# Designing a minibinder for a DNA methyltransferase

The target is a SAM-dependent DNA methyltransferase from Hyphomicrobiales, possibly just one domain of it.

Target sequence: MSIQIIEREPTAAPRKSGIGAAMAGGKRGDGTTRPRQKDDWYPTPAEVTQALLGVLDVDGPVWEPCCGDGSLAEVIANAGHEVVGTDLVDRGYGMGHGKDFDVTRAKRLLAPNVITNPPFNIAAEIIEHLMGLNPDMMALLLKSTYWHAAERTPLFNRYPPSRIISLTWRVDFLNLKRPTMEVSWFVWEKDHKGPTTYELVGRPGGPKRRRGRPKGY

Starting minibinder: MIIDIRISPSNPEEVAEELDELMREYLEKYGKPVVFRFSAEDEEGEEAIEEVVDAIWEMIKKRR

Predicted structure:
Amino acid sequence: MSIQIIEREPTAAPRKSGIGAAMAGGKRGDGTTRPRQKDDWYPTPAEVTQALLGVLDVDGPVWEPCCGDGSLAEVIANAGHEVVGTDLVDRGYGMGHGKDFDVTRAKRLLAPNVITNPPFNIAAEIIEHLMGLNPDMMALLLKSTYWHAAERTPLFNRYPPSRIISLTWRVDFLNLKRPTMEVSWFVWEKDHKGPTTYELVGRPGGPKRRRGRPKGY
Amino acid sequence: MIIDIRISPSNPEEVAEELDELMREYLEKYGKPVVFRFSAEDEEGEEAIEEVVDAIWEMIKKRR
Repeated sequence: MSIQIIEREPTAAPRKSGIGAAMAGGKRGDGTTRPRQKDDWYPTPAEVTQALLGVLDVDGPVWEPCCGDGSLAEVIANAGHEVVGTDLVDRGYGMGHGKDFDVTRAKRLLAPNVITNPPFNIAAEIIEHLMGLNPDMMALLLKSTYWHAAERTPLFNRYPPSRIISLTWRVDFLNLKRPTMEVSWFVWEKDHKGPTTYELVGRPGGPKRRRGRPKGY
Repeated sequence: MIIDIRISPSNPEEVAEELDELMREYLEKYGKPVVFRFSAEDEEGEEAIEEVVDAIWEMIKKRR
């Protein structure tokens, strides 16, 4: 029996996903102190996605499987690409019953190109699963040091990226005006031949200037 | 713009037609692309998402 159920938010009032609420649940014992927040809890700043699109030629539709509030997907859509978003909802954050789309269990790619900022704790599982589905291109935003781990060596030997695109600024995911994280786009391209290349990409529109910084640093 | 779509087993072509109509309407009215964000309550719904997305891509290809 086919039953169609469509839930729409009126005019850009996004439905609160369970991911943000689940990750924000009770910090370890600190209560009123300033506990470190997980970097996966906040939207991807638009400049991060814009930097990728400035050096990566995306051909065809895009799947954003960890889309959260859609901040990454909207930059891709505004750049003129068709985009479909999905997300996983953690039961612990009051979404109630049922489950949302789980990218690590997807049977098929929802688009030939994948671009996402995944939760770092499941990034290895995402790489393993989605590369098994043979995307045309996959780009994951990860900490620049993500692959500096002996236990991840077999994963990266099995699925070597084609490109590492390191962002030359520290990204302020928490919107606290104190940039805290060095990130890179890890890119896999189906027809890539040869070694992984490494490149640097600057902030779109130029670096935010600090007073008195000498040229040439 | 994000539109949240919760799917259970459904007719994918009918869903895709409705979503395409909505996307076109919002693009014309607001000049902004629409991103569909899908979710499902169970594995049958996850499979329905795949079918709906395939139907959407087929419709978009035919317009070109």

Every structure and outcome here is a model's prediction, untested by experiment.

## The first strand and second helix

Problem: What happens with Glu50→Asp, in the binder's second helix?

Solution: Predicted binding is reduced. Glu50 hydrogen-bonds to the backbone of target Lys107 and rests against Arg108 and Leu110. The variant cannot be placed reliably, perhaps because aspartate has the same charge but less reach.

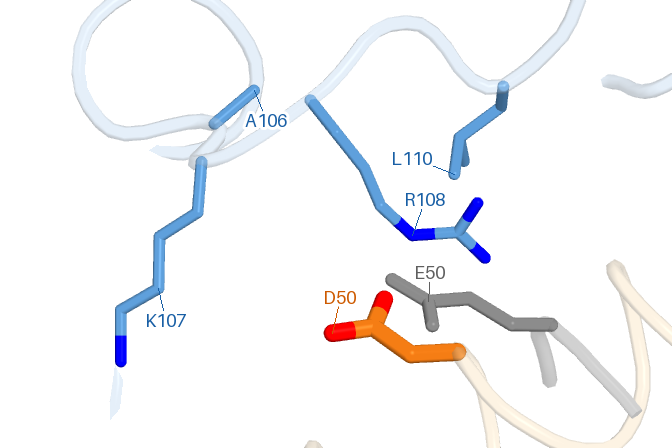
Glu50→Asp near target Lys107, Arg108 and Leu110, with the old side chain gray, the new one orange and the target's residues blue. Dashes in these pictures mark polar contacts in a single prediction; some don't hold up in repeat predictions, and the text doesn't count them.

Problem: Does Ile5→Leu matter in the first strand?

Solution: The variant is expected to be a weaker binder. Ile5 only grazes target Ile6, so contacts hardly explain why the pose becomes uncertain. Leucine may favor a strand less than β-branched isoleucine does.

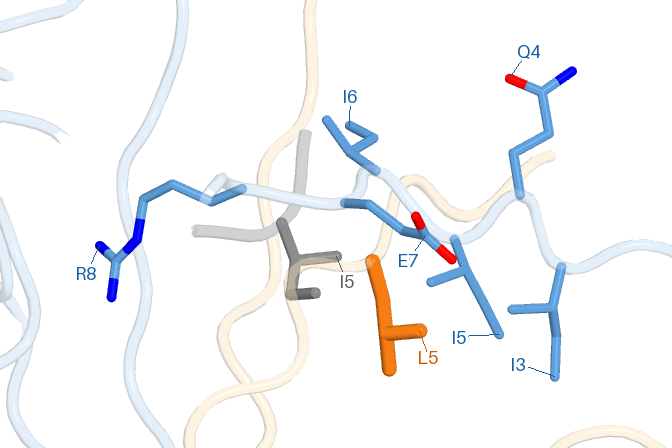
Ile5→Leu beside target residues Ile3 through Arg8.

Problem: How do Ile2→Glu, Asp4→Glu, Phe38→Leu and Glu43→Asp fare together?

Solution: Computed binding goes down. Ile2 lies against target Gly70 and Glu74, where another acid might be repelled, and Phe38 covers target Val84. Asp4 and Glu43 make only glancing contact. No dependable pose emerges, and no single substitution can be blamed.

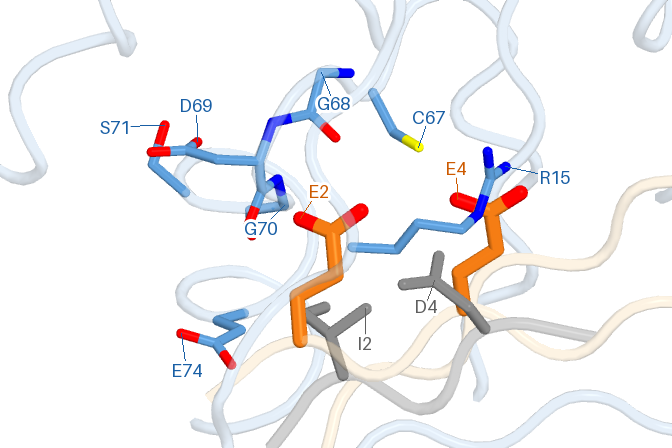
Asp4→Glu and Ile2→Glu, overlaid on the earlier design's pose, near target Asp69, Gly70 and Glu74.

Problem: What about Ile2→Met, Ser10→Asp, Val15→Tyr and Asp42→Gln?

Solution: They come out behind in the prediction, again without a trustworthy pose. Of the original residues, only Ile2 sits firmly against the target, but the cause remains unresolved. The starting design is still the incumbent.

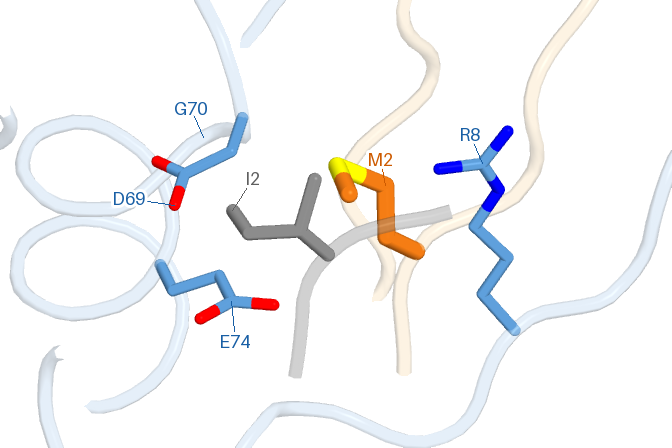
Ile2→Met near target Arg8, Gly70 and Glu74.

Problem: Does lengthening an acid in the second helix, Asp54→Glu, change anything?

Solution: Predicted binding is greatly improved. Asp54 has no consistent partner, whereas Glu54 forms a salt bridge with target Arg108, presumably thanks to its extra methylene. Binder Glu43 also pairs with target Arg105, and binder Glu50 meets target Phe101. This becomes the incumbent.

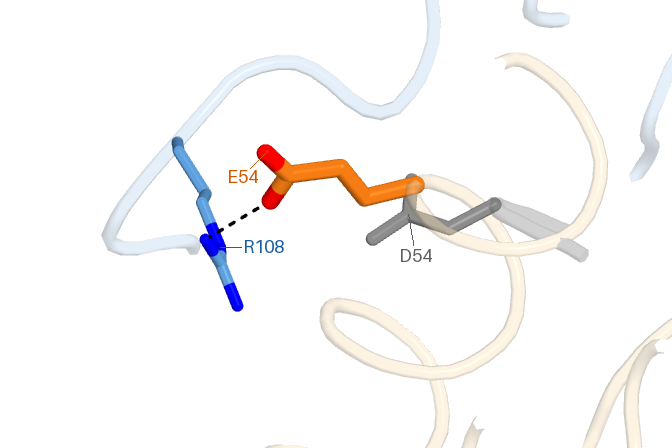
Asp54→Glu with target Arg108.

## The second strand and its surroundings

Problem: What does Phe36→Leu do in the second strand?

Solution: The variant is predicted to bind better and is carried forward. Both residues make a main-chain hydrogen bond with target Gly85, and binder Pro33 picks up target Asn78. The side chain has no target partner, so any benefit is probably indirect.

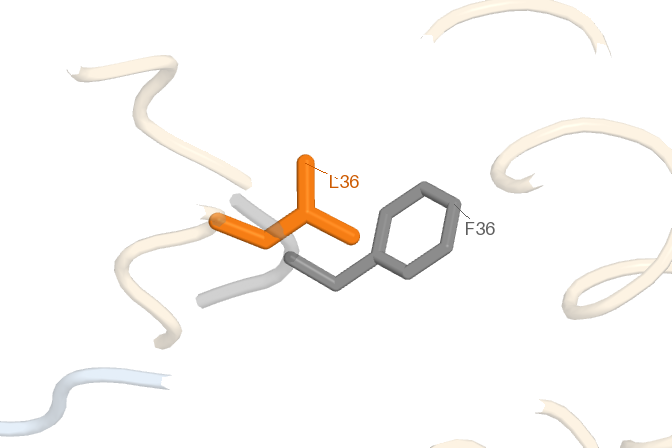
Phe36→Leu, with no target residue near enough to be drawn.

Problem: How does the set Tyr30→Ser, Phe38→Met, Glu41→Gln and Glu46→Asn compare?

Solution: Computed binding goes down sharply, and the pose is uncertain. In the incumbent, Tyr30 meets target Pro10, Phe38 covers target Val84, and Glu46 lies along target Lys99 and Phe101, while Glu41 is peripheral. Disturbing several supports at once may be too much.

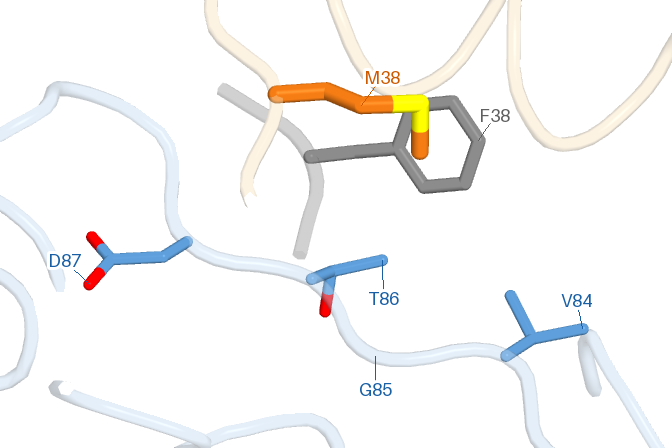
Phe38→Met beside target Val84 through Asp87.

Problem: And Met1→Lys, Arg37→Leu, Glu54→Gln and Trp57→Ser?

Solution: This is expected to be a much weaker binder, with no reliable placement. Trp57 spans target Pro61, Glu82 and Val84, which serine could hardly cover. That is a plausible cause, but Met1 and Arg37 also contact the target, and Glu54, now only brushing target Arg108, loses its charge.

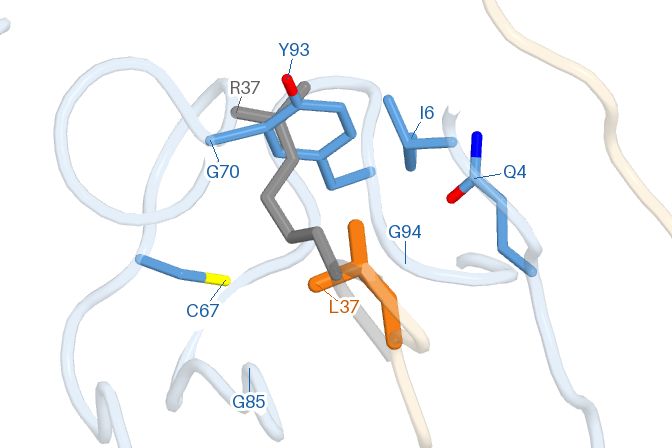
Arg37→Leu near target Cys67, Gly70 and Gly85.

Problem: What comes of Ser10→Leu in a loop and Glu18→Tyr in the first helix?

Solution: The pair comes out far behind in the prediction. Both original residues scarcely reach the target, whereas Leu10 meets target Met1, Ser2 and Ile3, and Tyr18 meets target Ile5. Binder Pro33 leaves target Asn78, but the contacts do not explain so large a drop.

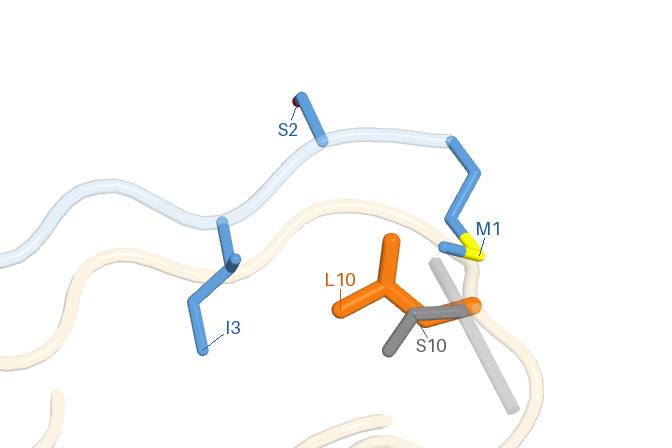
Ser10→Leu beside target Met1, Ser2 and Ile3.

Problem: What does Arg37→Val do by itself?

Solution: Predicted binding is improved, giving a new incumbent. Arg37 touches target Cys67 and hydrogen-bonds to the Gly68 backbone, but sits near the positive target Arg8. Val37 fits against target Cys67 and Gly85, and binder Ala40 gains a backbone bond to target Asp100. Relieved repulsion and valine's preference for strands probably outweigh the lost hydrogen bond.

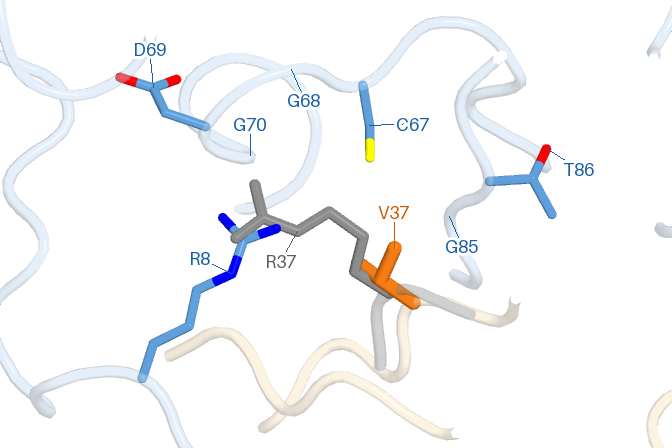
Arg37→Val near target Arg8, Cys67 and Gly85.

## Loops, strands and helices across the interface

Problem: How does Arg6→Ser fare in the first strand?

Solution: It is predicted to bind worse. Serine keeps the backbone bond to target Gln4 but loses arginine's packing against that residue, suggesting that side-chain length matters here.

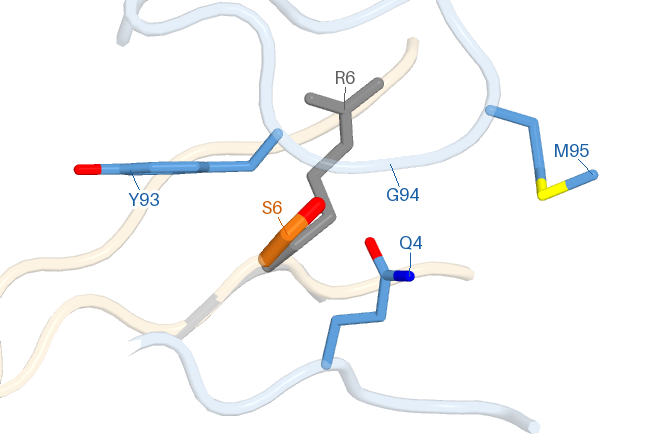
Arg6→Ser near target Gln4, Tyr93 and Met95.

Problem: What about Ser10→Val alone?

Solution: Computed binding goes down. Either residue touches target Ser2, so the local contact explains little. Elsewhere, binder Ile5, Ile7 and Val35 lose contact with target Ile5, Ile3 and Val84, respectively.

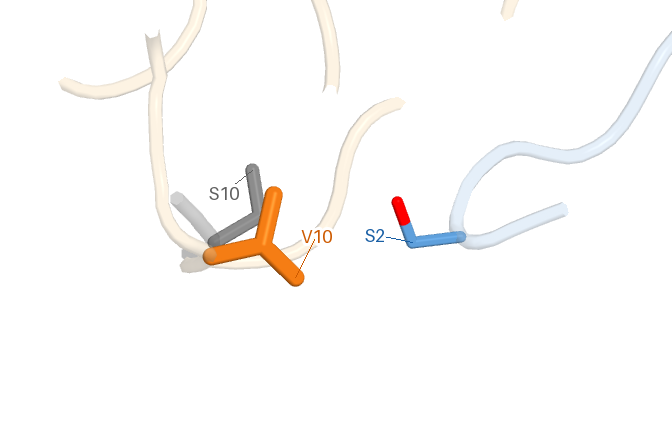
Ser10→Val beside target Ser2.

Problem: What follows from exchanging aromatics in the second helix, Trp57→Tyr?

Solution: Predicted binding is greatly reduced. Trp57 covers target Pro61, Glu82, Val83 and Val84 and hydrogen-bonds to the Leu110 backbone. Tyr57 reaches only target Pro61 and Ala111. The site apparently needs both the indole's breadth and its NH donor.

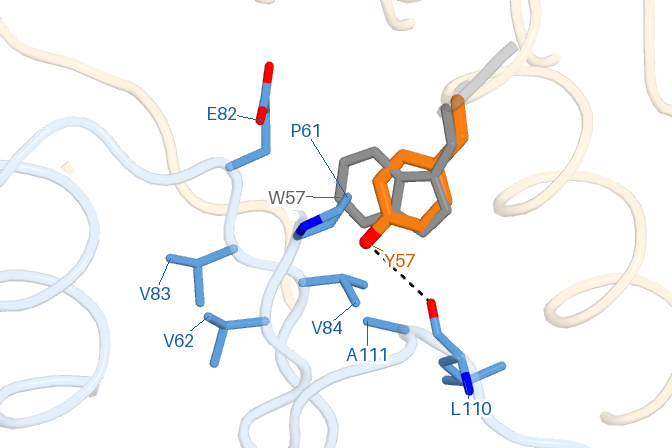
Trp57→Tyr among target Pro61, Glu82, Val84, Leu110 and Ala111.

Problem: What if Ser10→Val is paired with Ala40→Pro in the second strand?

Solution: The pair comes out ahead in the prediction and becomes the incumbent. Val10 still touches target Ser2. Pro40 trades alanine's backbone bond to target Asp100 for one to Lys99 and nestles against Lys99, Asp100 and Phe101. Binder Arg6 also gains a salt bridge with target Asp90. Since Val10 alone is unfavorable, proline is the likely source of the gain, perhaps because its rigid ring fits this loop.

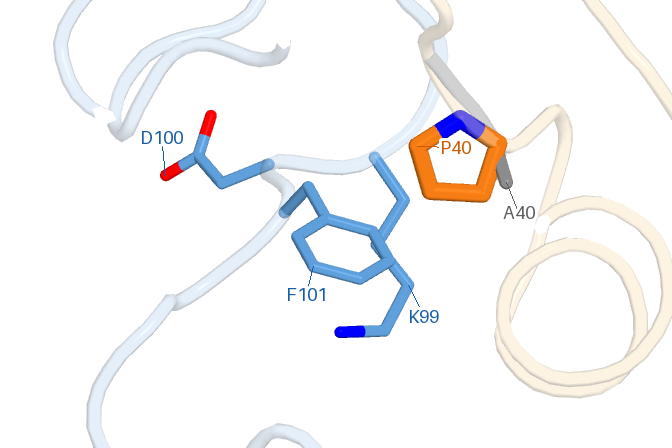
Ala40→Pro against target Lys99, Asp100 and Phe101.

Problem: What does Glu46→Phe do in the second helix?

Solution: The variant is expected to be a far weaker binder. Glu46 forms a salt bridge with target Lys99 and lies against Phe101. Phe46 gives up the bridge and contacts target Trp63, Phe101, Ala106 and Leu110. The pose shifts, and binder Ile2, Asp4 and Arg6 lose contacts. The ring seems to find its hydrophobic partners at the first strand's expense.

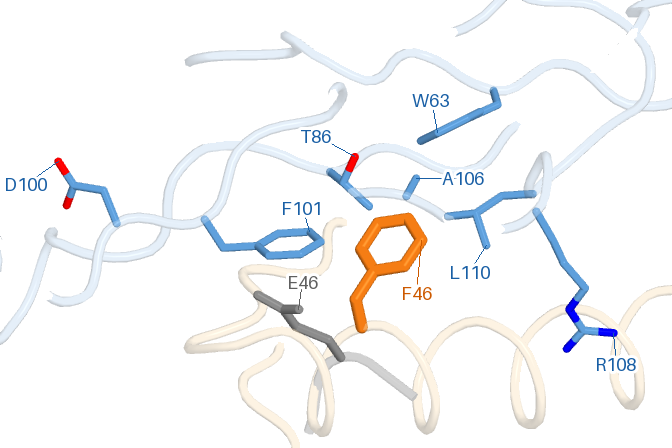
Glu46→Phe near target Trp63, Phe101, Ala106 and Leu110.

Problem: How do Met1→Gly, Ser8→Gly, Leu27→Lys and Glu50→Phe perform together?

Solution: Computed binding goes up, and all four enter the incumbent. Gly1 and Gly8 keep backbone bonds to target Glu74 and Ser2, while position 27 still has no steady partner. Phe50 adds target Phe101 to glutamate's contacts with Arg108 and Leu110, and binder Glu47 now pairs with target Arg108. Aromatic packing is a plausible contributor, though its effect is not isolated.

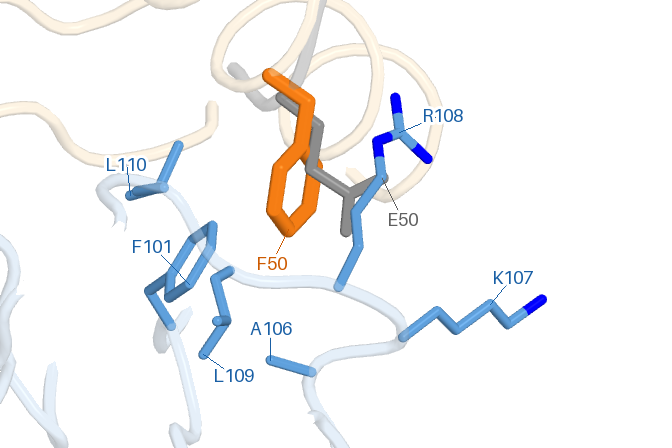
Glu50→Phe among target Phe101, Arg108 and Leu110.

Problem: What happens when Ile2→Trp and Val35→Leu enlarge a side chain on each strand?

Solution: The variant is predicted to bind much worse. Trp2 keeps target Arg8 and Pro10 but trades Gly70 for Asp69 and Tyr93, and Leu35 trades target Glu74 for Val84. Binder Arg6 loses hydrogen bonds to the backbone of target Gly96 and His97. Added bulk may disturb the fit, but either substitution could be responsible.

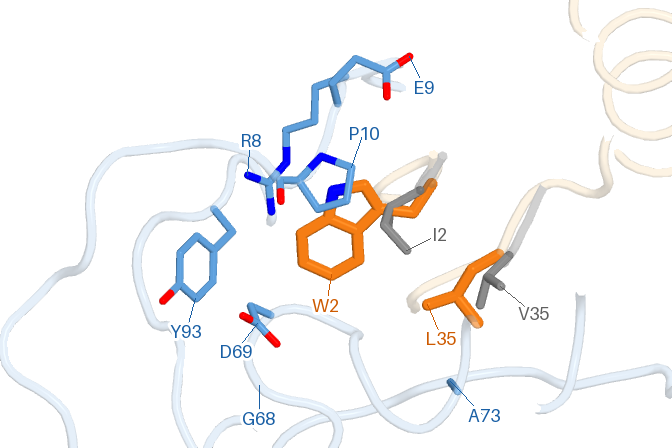
Ile2→Trp and Val35→Leu near target Arg8, Pro10, Ala73 and Tyr93.

## The whole interface

The best design is the incumbent from the round that introduces Phe50. It has a confidently modelled interface and is predicted to bind far better than the start.

Final minibinder: GIIDIRIGPVNPEEVAEELDELMREYKEKYGKPVVLVFSPEDEEGEEAIFEVVEAIWEMIKKRR

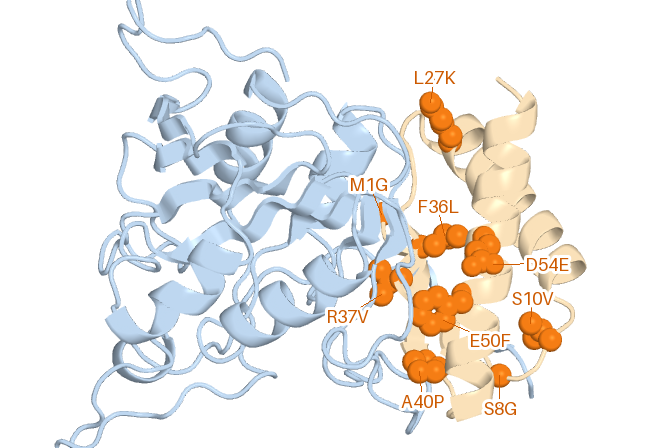
The final complex, with the target pale blue, the binder pale orange and side chains that differ from the start as orange spheres.

The predictions favor a binder that pairs backbones with the target in two places: its first strand along target Ser2 to Arg8, and its second at target Gly85. On the first, they favor isoleucine at binder position 5, a long arginine at 6 reaching target Asp90, and, less certainly, isoleucine at 2. On the second, they favor leucine at 36, a compact, uncharged valine at 37, and proline at 40 against target Lys99 to Phe101. Phe38 covers target Val84, although it is never varied alone.

Along the second helix, the predictions favor tryptophan at 57, glutamate at 46 facing target Lys99, and glutamate over aspartate at 54, near target Arg108. Phenylalanine appears to suit position 50, beside target Phe101 and Leu110.

They argue against shortening binder positions 6 or 50, putting tyrosine at 57, or placing a positive charge at 37 near target Arg8. Bulk that adds local contacts but displaces the binder, as Phe46 does, is also best avoided.